# Side-chain substitutions in a minibinder against pyridoxine/pyridoxamine 5'-phosphate oxidase

A surface that mixes aromatic rings, charged side chains and exposed backbone poses a chemical problem: a binder must cover the nonpolar parts while compensating polar groups for the water they lose. Here the surface belongs to pyridoxine/pyridoxamine 5'-phosphate oxidase from Crocinitomicaceae, and the binder has 66 residues in two helices. All structures and binding effects are computed estimates, untested by experiment.

Target: MGIDFISKIKNEHKDFDKGELGDNVPSNPFDLFKEWYEHAFKSEQPEANALHLTTVNKEGKPSSRILYLKDITEEGFIFYTNYNSQKGREIAETGVVAGLLFWHGLERQIRFEGTCEKADAAISDAYFNSRPRGSKIGAWASHQSEELDSRQTLEDRTAEYEAKFPNEVPRPEHWGGYLIKPERFEFWQGRASRLHDRICYKKDASHNWEVFRKNP

Starting binder: NDGLTIEEIRERFYAFRRESLRRMRAIEDSGDGSAAAQAEYARLYATLYKAQLDYVDALDEENERQ

Each round makes substitutions in the reference, the best binder so far. Initially, binder helix 1 meets the target around Lys42 to Gln45, while helix 2 crosses target Phe41, Tyr68 and Lys70 toward Arg131.

## Round 1: tyrosine 14 to lysine, alanine 37 to phenylalanine

Predicted affinity is essentially unchanged, and the reference stays. Binder Tyr14 only grazes target Pro46 and Glu47, and neither Lys14 nor either residue at position 37 engages the target steadily.

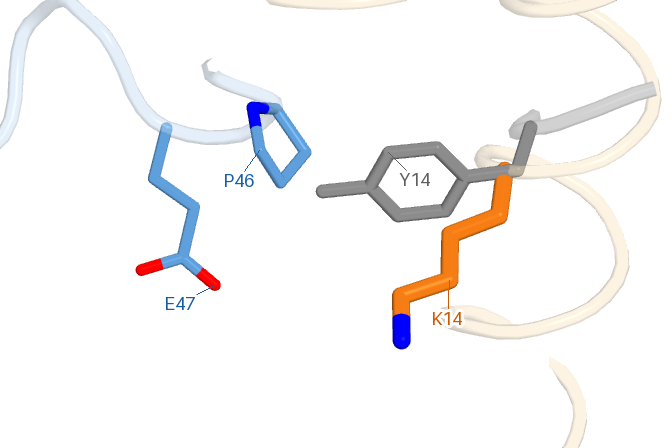
Tyrosine 14 to lysine near target Pro46 and Glu47, with the old side chain gray, the new one orange and target residues blue. Dashes in these pictures mark polar contacts in a single prediction; the text goes by what most predictions agree on, which may be fewer bonds.

## Round 2: tyrosine 45 to arginine

The variant is superior by the score and becomes the reference. On binder helix 2, Tyr45 lies against target Glu38, Phe41 and Lys42. Arginine trades the broader packing for a salt bridge with Glu38, suggesting that this carboxylate is better served by a positive charge.

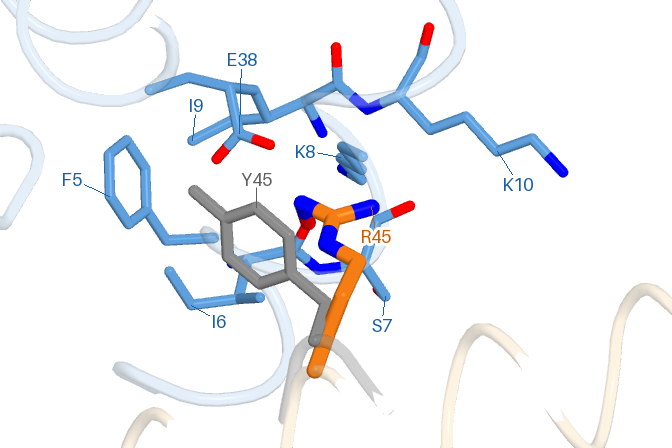
Tyrosine 45 to arginine, with target Glu38 and Phe5 through Lys10.

## Round 3: leucine 48 to proline, leucine 53 to tyrosine

Predicted affinity decreases sharply, and both substitutions are discarded. The leucines rest on target Phe41 and Lys70, respectively, but the variant cannot be placed reliably. Proline may disrupt helix 2, although tyrosine's bulk could also contribute.

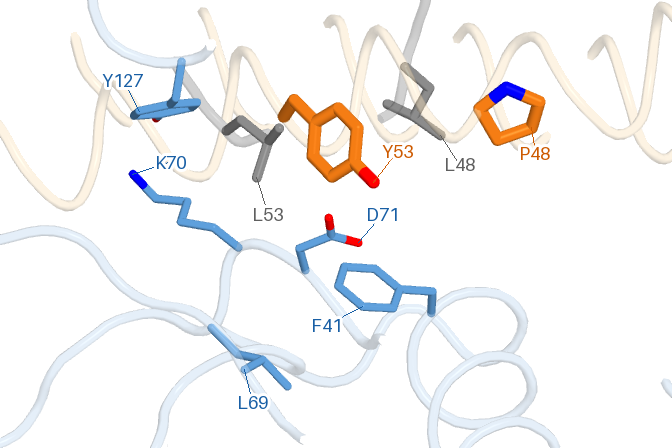
Leucine 48 to proline and leucine 53 to tyrosine, with target Phe41 and Lys70.

## Round 4: glutamate 61 to lysine

This variant is far inferior by the score and is dropped. Binder Glu61, late in helix 2, forms a salt bridge with target Arg131 and a hydrogen bond with Ser135. Lysine keeps neither, and its charge probably opposes the arginine's.

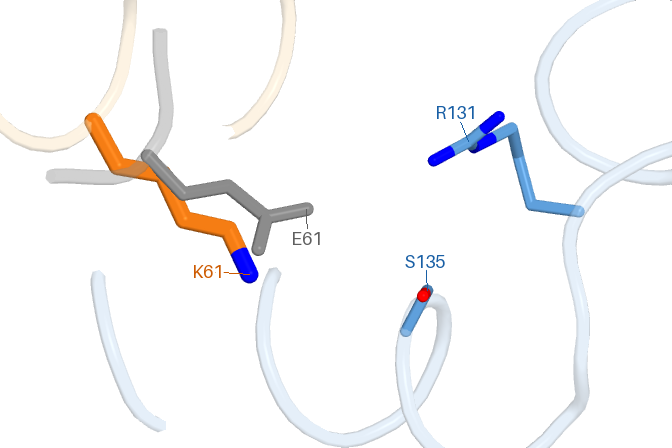
Glutamate 61 to lysine, with target Arg131 and Ser135.

## Round 5: tyrosine 49 to tryptophan, valine 56 to tyrosine

Predicted affinity increases, giving a new reference. Binder Trp49 packs against target Tyr37, replacing contacts with Phe41 and the Lys70 backbone. Binder Tyr56 keeps valine's contacts with target Tyr68 and Lys70, reaches Glu47 and Asn49, and hydrogen-bonds to the Ala48 backbone. The larger rings plausibly fit the surface more fully, but their contributions cannot be separated.

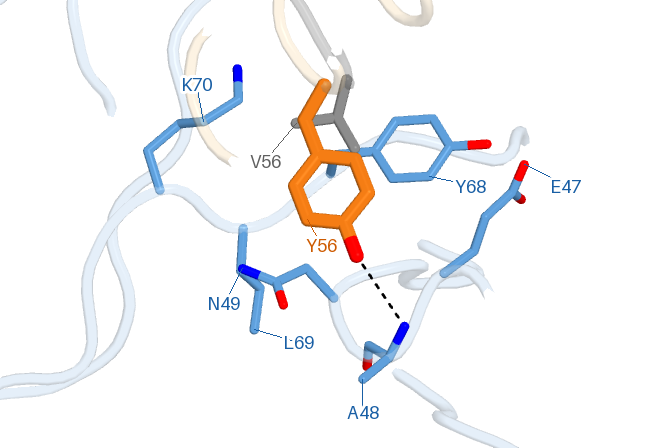
Valine 56 to tyrosine, with target Glu47 through Asn49 and Tyr68 through Lys70.

## Round 6: tyrosine 14 to leucine, aspartate 54 to isoleucine

The pair is superior by the score and is carried forward. In the outgoing reference, binder Tyr14 contacts target Pro46 and the Glu47 backbone, and Asp54 touches target Pro132. Neither replacement holds a contact. Binder Tyr55 gains a hydrogen bond to Glu47, but other interactions lapse, leaving the improvement largely unexplained.

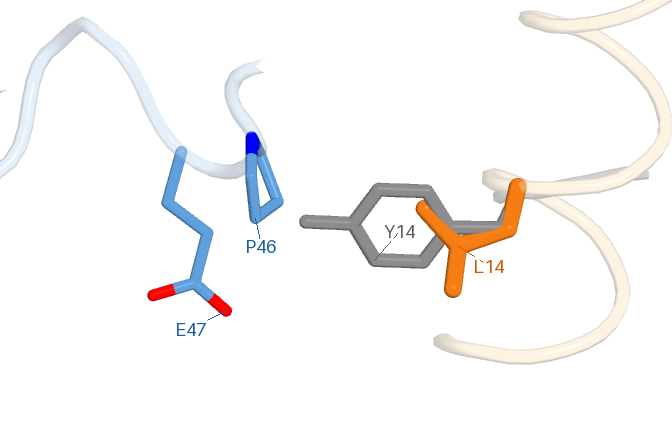
Tyrosine 14 to leucine, with target Pro46 and Glu47.

## Round 7: glycine 33 to phenylalanine, leucine 48 to tyrosine

Predicted affinity decreases, so the reference stands. Phe33, in the binder's loop, finds no lasting partner. Binder Tyr48 still packs on target Phe41 and adds a hydrogen bond to its backbone, while binder Arg17 loses its bonds to the Phe41 and Ser43 backbone. Tyrosine may be displacing arginine, though removing the loop glycine could also matter.

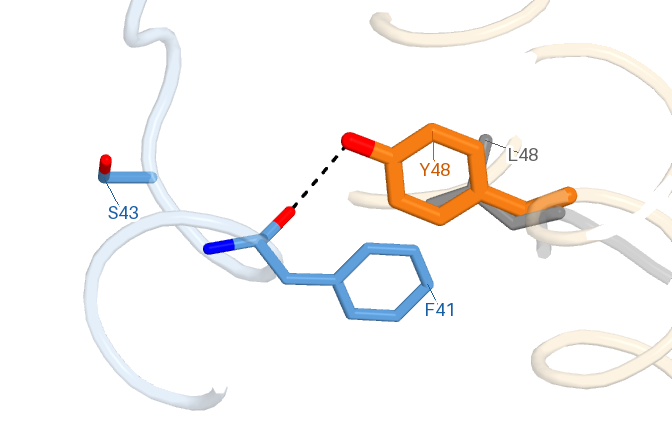
Leucine 48 to tyrosine, with target Phe41 and Ser43.

## Round 8: arginine 10 to serine, leucine 59 to isoleucine

A large decrease in predicted affinity rules out this pair. Serine loses binder Arg10's marginal contact with target Glu47, while Ile59 meets target Tyr68 as leucine does. Binder Tyr56 loses its hold on target Ala48 and Lys70, perhaps reflecting a shift in local fit.

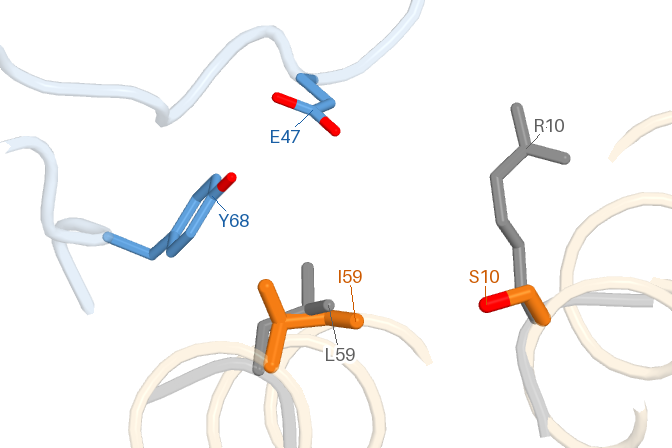
Arginine 10 to serine and leucine 59 to isoleucine, with target Glu47 and Tyr68.

## Round 9: tryptophan 49 to phenylalanine, tyrosine 56 to asparagine

The result is markedly inferior by the score and is not kept. Binder Phe49 preserves contact with target Tyr37 and adds Phe41. Binder Asn56 touches target Tyr68 and hydrogen-bonds to Asn49, but no longer reaches Glu47, Ala48 or Lys70, making lost coverage a likely cause.

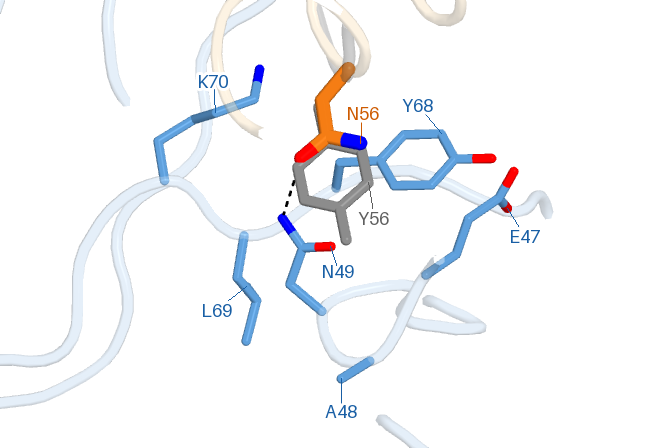
Tyrosine 56 to asparagine, with target Glu47 through Asn49 and Tyr68 through Lys70.

## Round 10: arginine 17 to histidine, glutamate 28 to threonine

Predicted affinity decreases, and neither substitution is retained. Both shorten helix 1 side chains. Binder Arg17 hydrogen-bonds to the backbone of target Phe41, Ser43 and Gln45, whereas histidine merely touches Glu44. Threonine keeps contact with target Ile9 but forfeits glutamate's bonds to His13 and Lys42. Either loss could be responsible.

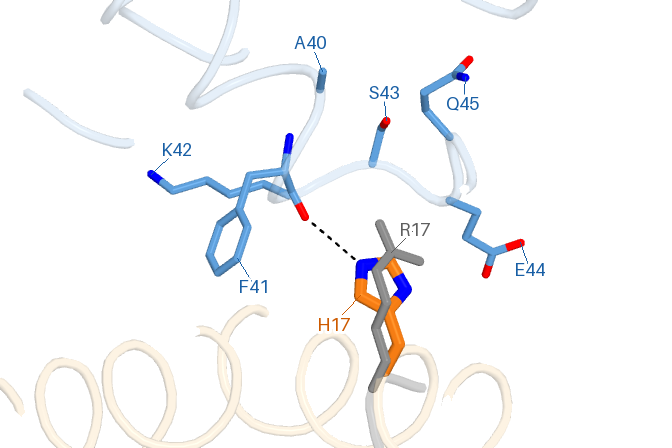
Arginine 17 to histidine, with target Ala40 through Gln45.

## Round 11: arginine 65 to alanine

The variant is comparable by the score, leaving the reference in place. Near the binder's C terminus, Arg65 only brushes target Leu154, and losing that contact appears to cost little.

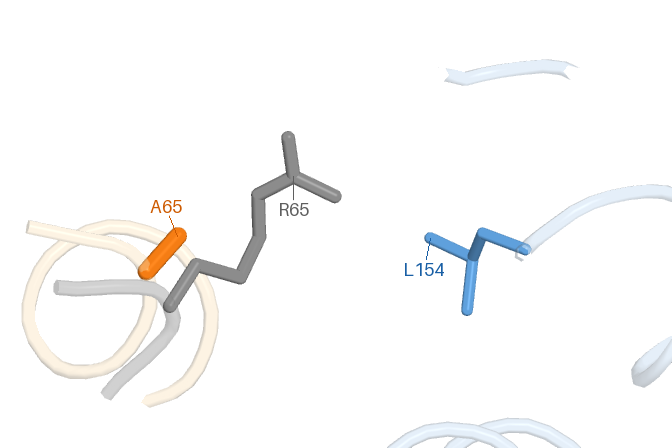
Arginine 65 to alanine, with target Leu154.

## Round 12: leucine 48 to glutamate, asparagine 63 to aspartate

Predicted affinity decreases steeply, and the pair is rejected. Binder position 63 stays at the fringe of target Ile66 and Tyr68. Binder Glu48 still meets target Phe41, but Arg17 loses its backbone bonds. A carboxylate probably suits this aromatic face poorly and may divert the arginine.

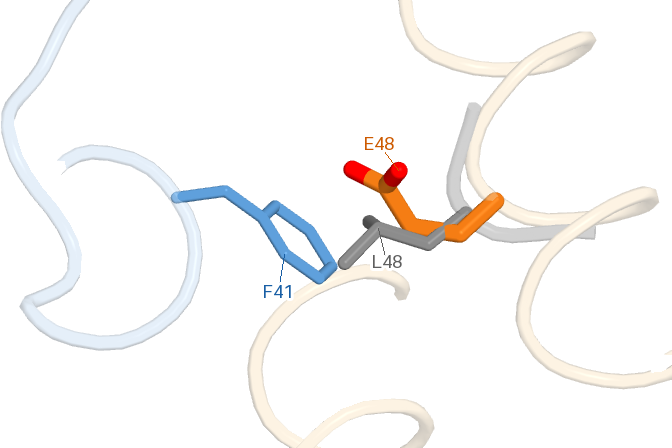
Leucine 48 to glutamate, with target Phe41.

## Round 13: glutamate 61 to leucine

Leucine is far inferior by the score, so glutamate stays. The new side chain skims target Gly138 and abandons Arg131 and Ser135. Since neutral and positive replacements both fare badly, losing the carboxylate seems sufficient to explain the penalty.

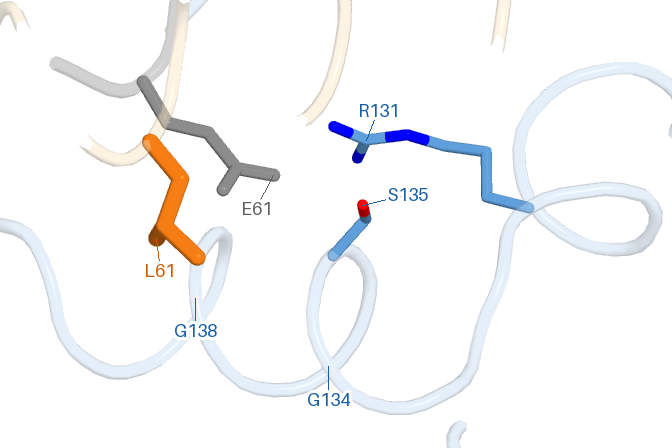
Glutamate 61 to leucine, with target Arg131, Gly134, Ser135 and Gly138.

## Round 14: tryptophan 49 to phenylalanine, aspartate 60 to lysine

Predicted affinity decreases greatly, and the reference holds. No dependable bound arrangement emerges. Binder Asp60 normally pairs with target Lys70 and hydrogen-bonds to the Tyr68 backbone, so charge reversal is a plausible cause. However, Phe49, which replaces the indole against target Tyr37, also appears in round 9 and may share responsibility.

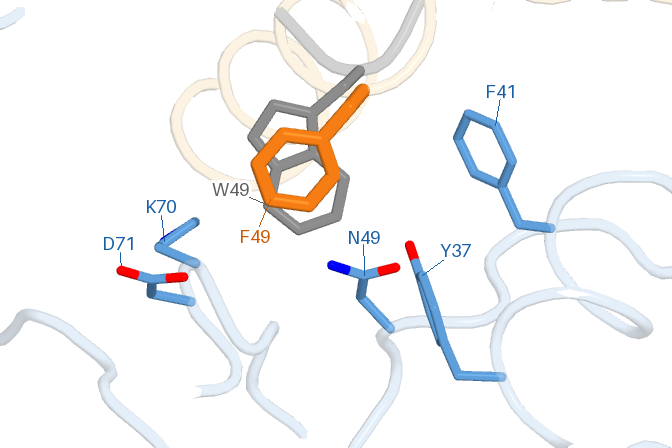
Tryptophan 49 to phenylalanine, laid onto the reference pose, with target Tyr37, Phe41 and Lys70.

## Round 15: glycine 31 to tryptophan, aspartate 32 to arginine

Predicted affinity holds about level, and the reference is retained. The original binder loop residues scarcely reach target Ile6, and their larger replacements settle on no target residue.

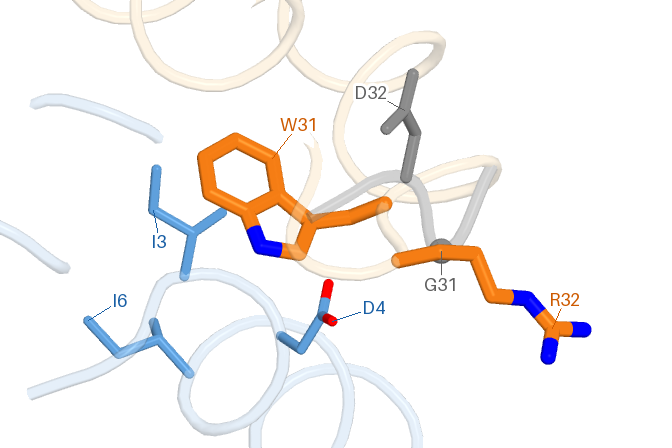
Glycine 31 to tryptophan and aspartate 32 to arginine, with target Ile3, Asp4 and Ile6.

## Round 16: arginine 17 to tyrosine, glutamine 38 to tyrosine

By the score, this pair is greatly inferior and is set aside. Binder Tyr17 hydrogen-bonds to the backbone of target Phe41, Glu44 and Gln45 and adds packing. Binder Tyr38 loses glutamine's contact with target Phe5, and Trp49 leaves target Tyr37. These losses may outweigh the added contacts.

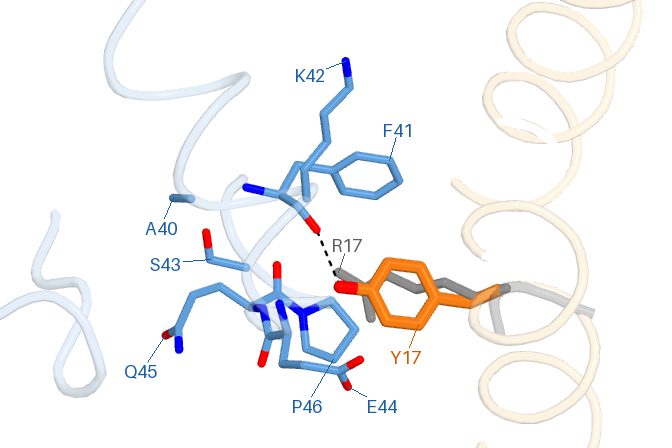
Arginine 17 to tyrosine, with target Ala40 through Pro46.

## Round 17: arginine 17 to tyrosine, tryptophan 49 to serine

Predicted affinity decreases substantially, and the variant is discarded. Binder Tyr17 makes the same contacts as in round 16, while Ser49 cannot reach target Tyr37. Arginine's charge may suit the target's backbone carbonyls better, but position 17 is never varied alone.

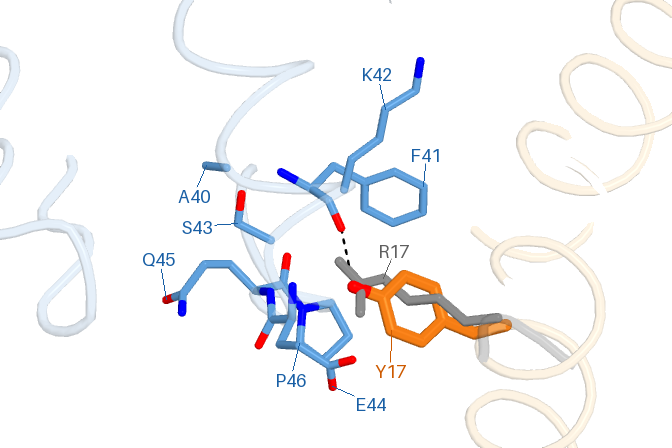
Arginine 17 to tyrosine, shown against target Ala40 through Pro46.

## The resulting binder

The best design is the round 6 reference, carrying Leu14, Arg45, Trp49, Ile54 and Tyr56. It is far superior to the start by the score, and its interface is modeled with confidence.

Final binder: NDGLTIEEIRERFLAFRRESLRRMRAIEDSGDGSAAAQAEYARLRATLWKAQLIYYDALDEENERQ

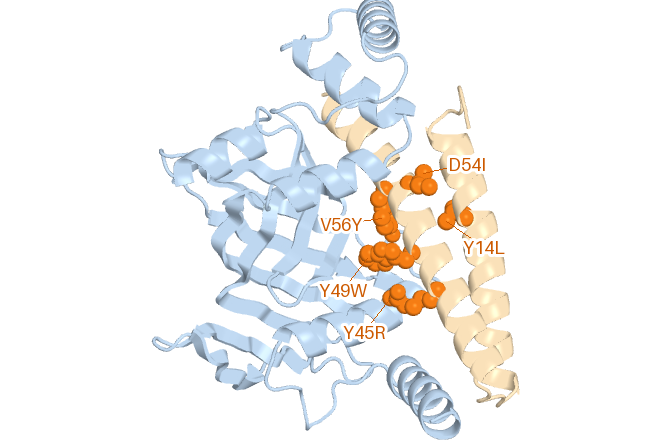
The final complex, with the target pale blue, the binder pale orange and substituted side chains as orange spheres.

## What the target asks of a binder

The clearest predicted preferences are for complementary charges: binder Arg45 against target Glu38, and binder Glu61 against target Arg131 and Ser135. Binder Asp57 and Asp60 extend this pattern around target Lys70.

Paired substitutions suggest further preferences, less firmly. The predictions favor large aromatics at binder positions 49 and 56, covering target Tyr37 and the patch between Glu47 and Lys70, and leucine at 48 against target Phe41. On helix 1, they favor Arg17 for target backbone bonds and Glu28 for target His13 and Lys42.

Binder positions 14, 31, 32, 37 and 65 appear tolerant. The predictions argue against removing or reversing the interface carboxylates, shrinking the aromatics, placing proline within helix 2, or adding contacts at the expense of Arg17's backbone bonds.